The target was alpha-1,2-fucosyltransferase from Helicobacter, with the sequence: MLNSKESTFLHIRRGDYLEGNWELGITYYRRALKELLKRVENPSIFVFCVDKDFARSFDIGYPVKIVQSDYSLHYEDMILMMHCKNAIIANSTYSWWAAYLNSNPHKLIIAPSPWIHSIQGSDNIIPESWIKVRSQK

The starting binder was a nanobody, numbered here sequentially along its chain: ELQLVESGGGLVQAGGSLTVSCAASGFTFRFSMMHWSRQAPGKERELVATIINERFYAYADTVKGRFTISRDNAKNTLYLQMNSLKPEDTAMYYCARNSEDADEFEYWGQGTQVTVSG

All structures and binding effects described below were computed rather than measured.

The first round introduced I52V into CDR2 of the binder. Carrying this edit, the binder was predicted to attach to the target about as firmly as before. I52 had rested against W96, W97 and I125, a hydrophobic group of residues in the target's helices, and valine reached the same three partners. Valine is one carbon smaller than isoleucine but is likewise nonpolar and branched at the β-carbon, which probably allowed it to fit in much the same way. The starting design remained the parent sequence.

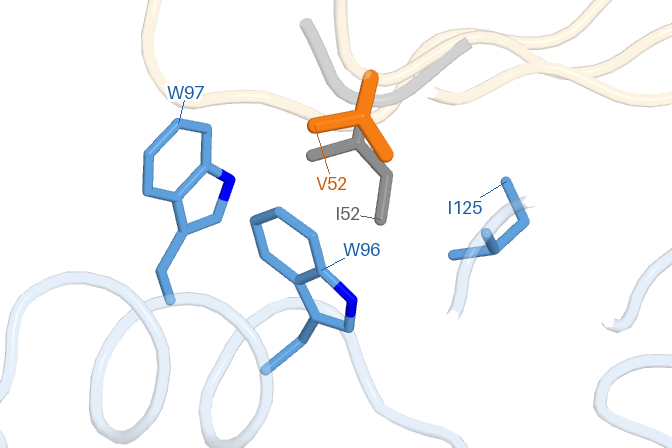
The I52V edit beside target W96, W97 and I125, with the old side chain in gray, the new one in orange and target residues in blue. Dashes in these pictures mark polar contacts in a single prediction; the text goes by what most predictions agree on, which may be fewer bonds.

The second round combined R55M and F56V, both in CDR2. Their predicted effect on binding was negative. In the parent sequence, R55 formed a hydrogen bond with target Y100, while F56 lay against target W96, Y100, I125 and P127. Methionine lacks the hydrogen-bond donors of arginine, and valine covers much less surface than a phenyl ring, so either edit could have been costly. The variant could not be placed reliably on the target, and neither edit was kept.

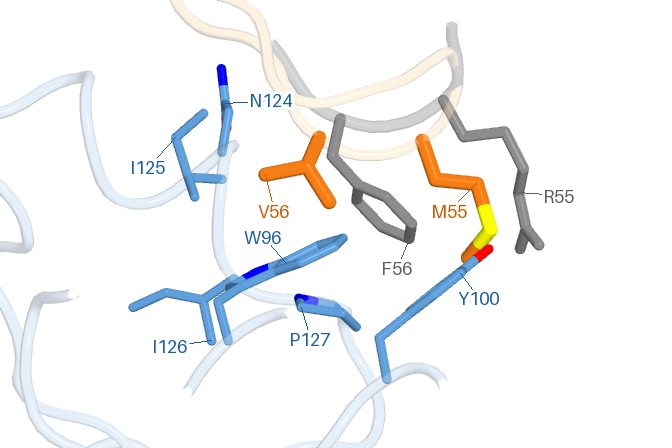
R55M and F56V, with the variant laid onto the earlier pose, near target W96, Y100, N124, I125, I126 and P127.

In the third round the binder was changed by I52L, and the modelled consequence was impaired binding. The isoleucine's contacts with target W96, W97 and I125 gave way to an uncertain binding arrangement. Leucine has the same size as isoleucine but branches one carbon farther from the backbone. Since valine had been tolerated, this suggested that the site was sensitive to side-chain shape and that hydrophobicity alone was insufficient. I52 was retained.

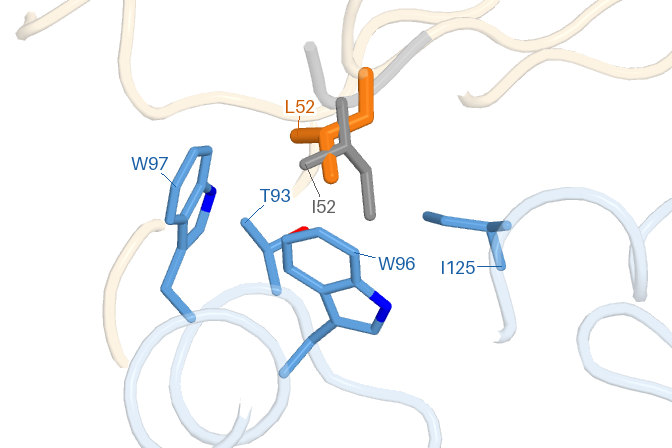
The I52L edit among target T93, W96, W97 and I125.

The fourth round tested R55F alone. With this edit, the binder was expected to attach less firmly. Phenylalanine could in principle stack against a tyrosine, but it cannot reproduce the hydrogen bond that R55 made to target Y100. Losing that bond was a plausible cause, although the variant had no dependable pose in which to check this. The parent sequence was unchanged.

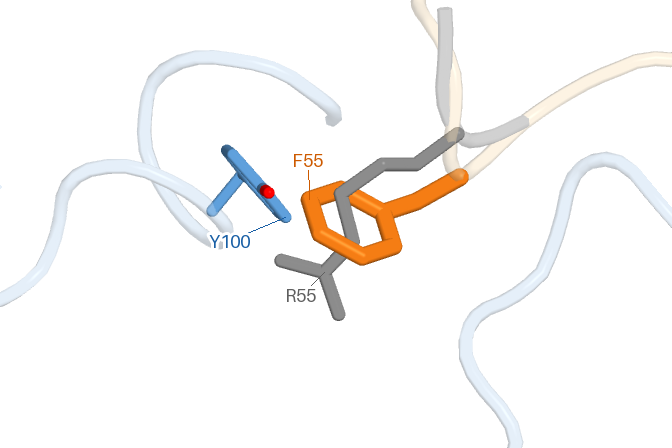
The R55F variant laid onto the earlier pose, with target Y100.

The fifth round paired I52K with F56L, and the computed effect on binding was negative. Lysine brought a charge to a position that had faced the nonpolar target residues W96, W97 and I125. Leucine, meanwhile, removed the aromatic ring that had extended across target W96, Y100, I125 and P127. No well-defined complex emerged, and the loss could not be apportioned between the two edits. Both were discarded.

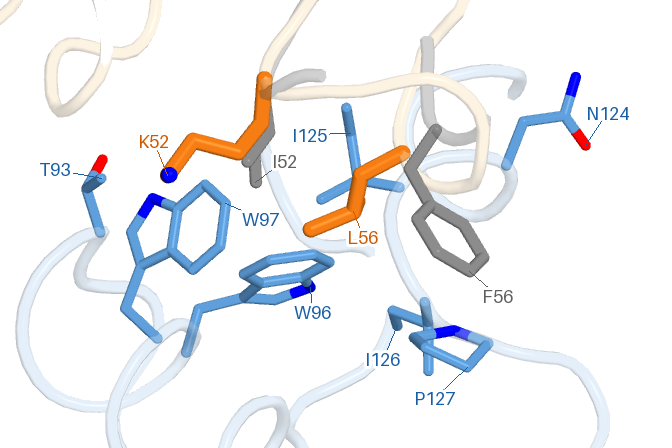
I52K and F56L superimposed on the earlier pose, with target T93, W96, W97, N124, I125, I126 and P127.

In the sixth round the binder was altered by F56R, and what followed was a predicted enhancement of binding. Arginine kept the phenylalanine's packing against target I125 and P127, though not against W96 and Y100. It also formed a hydrogen bond to the backbone of target N124 and a salt bridge with target E128. The side chain appeared to suit this mixed surface because its aliphatic stem could cover nonpolar residues while its charged tip reached polar ones.

Elsewhere, binder M33 gained contact with target W115 and binder Y57 made a backbone hydrogen bond to target N124, whereas the bond from binder R55 to target Y100 disappeared. The F56R variant became the parent sequence.

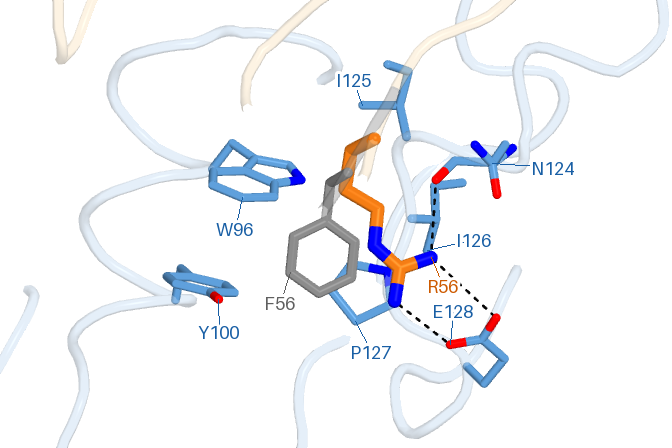
The F56R edit with target W96, Y100, N124, I125, I126, P127 and E128.

The seventh round applied R56L to this new parent. Carrying leucine, the binder was predicted to attach far less firmly. Leucine might have supplied some packing against target I125 and P127, but its side chain could form neither the hydrogen bond to N124 nor the salt bridge with E128. Its own contacts could not be established, so the importance of those polar interactions remained an inference. R56 was kept.

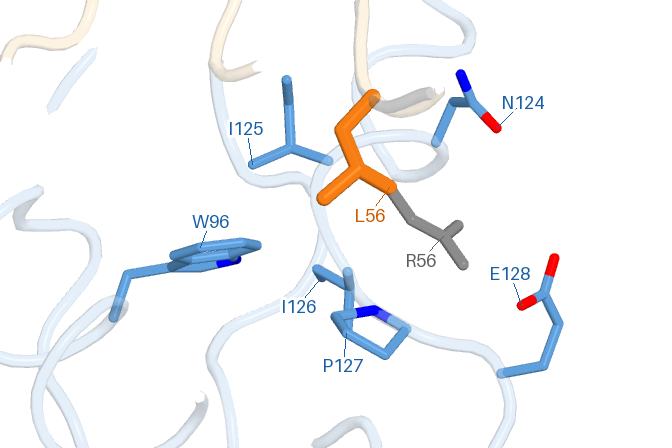
The R56L variant laid onto the earlier pose, beside target W96, N124, I125, I126, P127 and E128.

The eighth round examined R56S, whose modelled effect on binding was strongly negative. Again, the binder had no reliable placement. Serine is polar, but it is uncharged and probably too short to span target N124, I125, P127 and E128 as arginine did. Taken with the phenylalanine and leucine variants, this suggested that the position benefited from length and positive charge together. The edit was dropped.

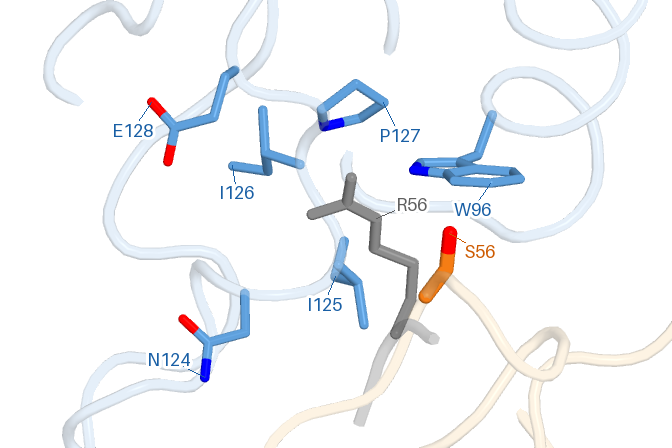
The R56S edit near target W96, N124, I125, I126, P127 and E128.

In the ninth round the neighboring CDR2 residue was changed by Y57L, with a predicted impairment of binding. The backbone hydrogen bond to target N124 survived, as such a bond needs no particular side chain. However, the binder shifted on the target, and its M33 lost contact with target I125. The tyrosine may therefore have helped to orient the binder indirectly, although its own contacts did not explain the result. Y57 stayed in the parent sequence.

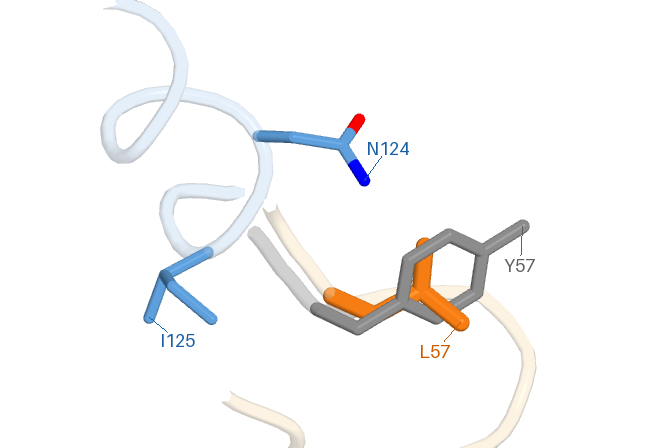
The Y57L edit beside target N124 and I125.

The tenth round moved to CDR3 with D103N. Bearing this edit, the binder was expected to attach with roughly equal firmness. D103 had packed against target R13 and Y17, forming a salt bridge with the former and a hydrogen bond to the backbone of the latter. Asparagine, similar in shape but neutral, preserved only the packing against R13. One possible reason for the tolerance is that an exposed salt bridge often does little more than repay the cost of removing water from its charges. The edit was not carried forward.

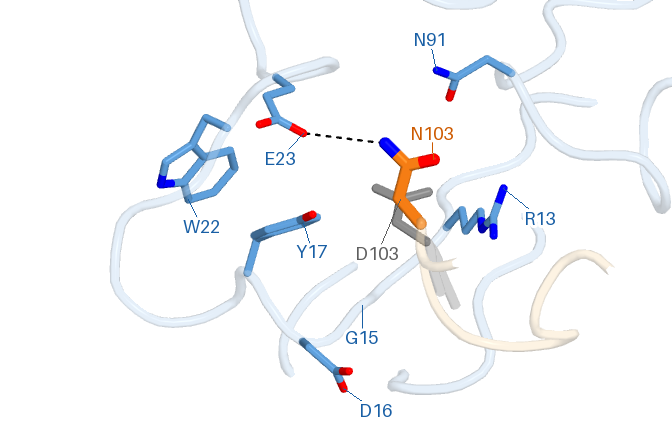
The D103N edit with target R13, G15, D16, Y17, W22, E23 and N91.

The eleventh round tested R55S, and its computed effect on binding was essentially neutral. In this parent, R55 only grazed target N124, whereas S55 made a backbone hydrogen bond to it. Binder R45 gained contact with target E19, and new hydrogen bonds joined binder R56 to the backbone of target I126 and binder D103 to target S92. Against these gains, binder M33 lost contact with target W115.

The contrast with R55F may have reflected the different replacement, or the fact that R55 no longer had a bond to target Y100 to lose. The parent sequence stayed as it was.

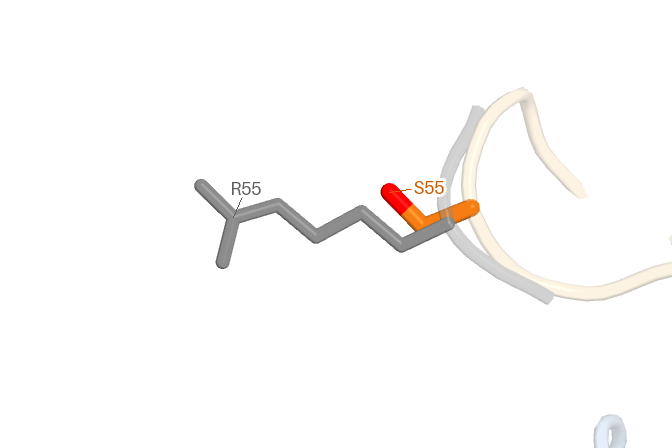
The R55S edit, with no target residue near enough to be drawn.

In the twelfth round the binder was modified by I52Y, and the predicted result was a severe impairment of binding. Isoleucine had fitted against target W96, W97 and I125, but no trustworthy arrangement was obtained with tyrosine. Its large ring and polar hydroxyl were probably difficult to accommodate there. This agreed with the earlier variants at the position, among which only the small, β-branched valine had been tolerated. I52 was again retained.

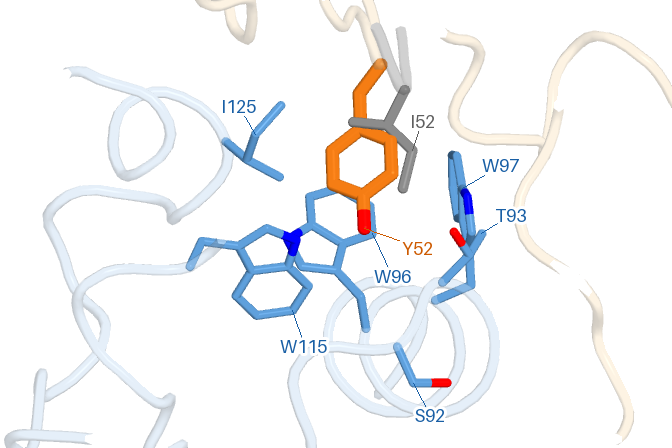
The I52Y edit among target S92, T93, W96, W97, W115 and I125.

The thirteenth round introduced F105L into CDR3. With this edit, the binder was predicted to attach more firmly. F105 had packed against target W22, while leucine only brushed W22 and E19, so the local contacts did not account for the gain. Two residues away, however, binder D103 gained packing and a hydrogen bond with target S92, together with a hydrogen bond to the backbone of target T93. The smaller side chain may have let CDR3 settle more favorably against these residues. F105L joined F56R in the parent sequence.

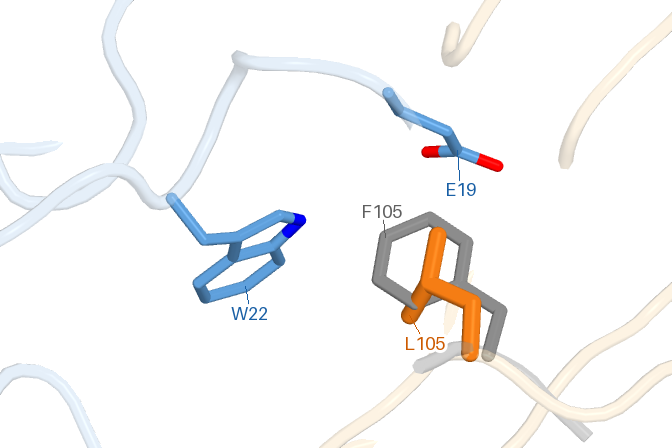
The F105L edit beside target E19 and W22.

The fourteenth round combined T50V in CDR2 with E104H in CDR3. The modelled effect of the pair on binding was negative. Valine kept the threonine's contact with target I116 and added one with I125, while histidine exchanged the glutamate's packing against target G15 for a marginal contact with D16. Binder L47 and D101 gained contacts with target W22 and H74, respectively.

At the same time, binder I52 lost contact with target I125, and binder D103 lost its hydrogen bond to the backbone of target T93. The new contacts thus seemed to come at the expense of more useful ones, although neither edit could be blamed individually. Both were set aside.

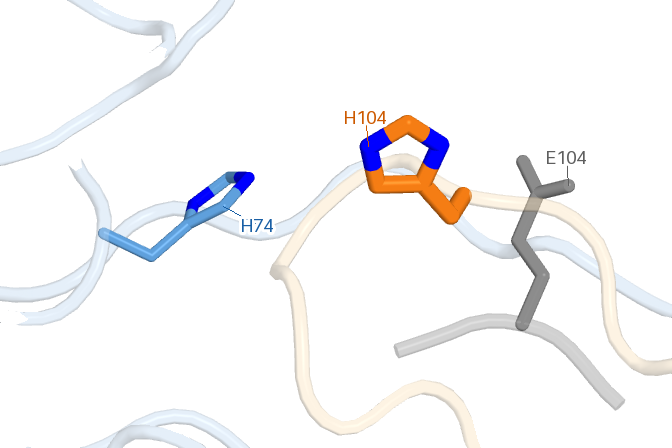
The E104H edit with target H74, shown with the old binder laid onto the new pose.

In the fifteenth round the binder was changed by N53T in CDR2 and E100S in CDR3, and the predicted consequence was enhanced binding. In this parent, N53 made only glancing contact with target W96 and Y100, whereas threonine packed against W96 and W97. Its methyl group plausibly suited the tryptophan rings better than the amide of asparagine did. Binder R56 also gained contact with target W96.

Binder position 100 had no persistent contact with the target as either glutamate or serine. The visible changes therefore lay in CDR2, but removing a negative charge from CDR3 could have acted indirectly, and the edits were not tested separately. Both were carried forward.

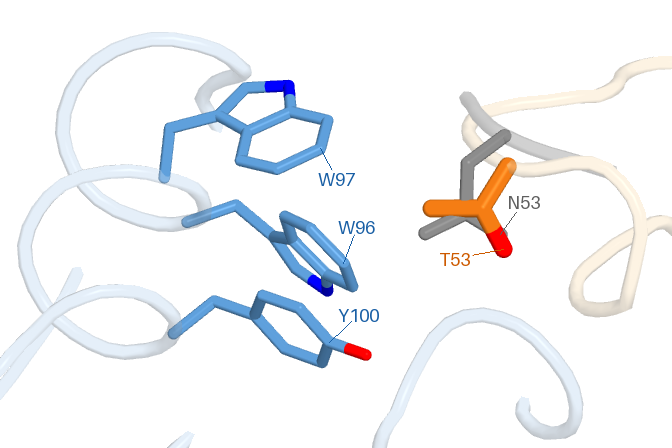
The N53T edit beside target W96, W97 and Y100.

The highest-ranked design of the series carried N53T, F56R, E100S and F105L. It was predicted to bind far better than the starting design, and its interface was modelled with confidence. Its sequence was: ELQLVESGGGLVQAGGSLTVSCAASGFTFRFSMMHWSRQAPGKERELVATIITERRYAYADTVKGRFTISRDNAKNTLYLQMNSLKPEDTAMYYCARNSSDADELEYWGQGTQVTVSG

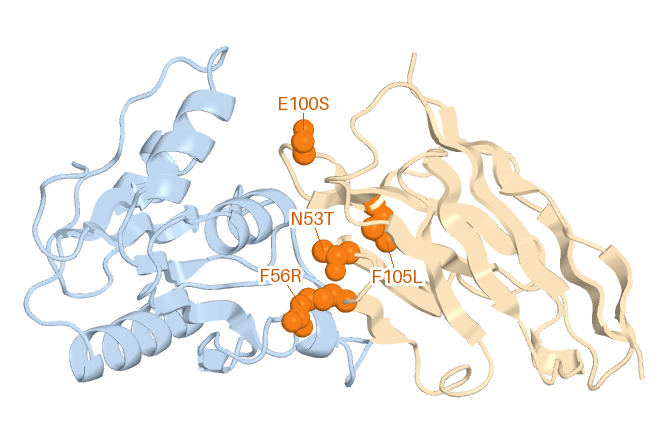
The whole final complex, with the target in pale blue, the binder in pale orange and the side chains that differ from the start as orange spheres.

Overall, the predictions favored a binder that covered the target's W96, W97 and I125 with closely fitting, largely nonpolar side chains. In the final model, binder I52 touched all three, T53 lay against both tryptophans, and F31 met W97 through packing and a backbone hydrogen bond. Binder M33 extended this patch across target T93, W115 and I125, and framework L47 covered target I116 and I119. At position 52 the preference was for a compact, β-branched residue, isoleucine or valine. Leucine and especially tyrosine were disfavored, as was a paired edit that included lysine.

Beside this patch, the predictions favored arginine at binder position 56, where it combined nonpolar packing with bonds to target N124 and E128. Phenylalanine served less well, and exchanging the arginine for leucine or serine carried a large predicted cost. Tyrosine was preferred to leucine at binder position 57, while position 55 accepted serine once R56 was present.

In CDR3, leucine was favored over phenylalanine at position 105, and position 103, next to target R13, accepted either aspartate or asparagine. T53 and S100 were favored as a pair, whereas V50 and H104 were disfavored as a pair. Additional contacts did not in themselves improve predicted binding, and the favored designs were those that preserved the fit of binder I52 and the reach of R56 toward target E128.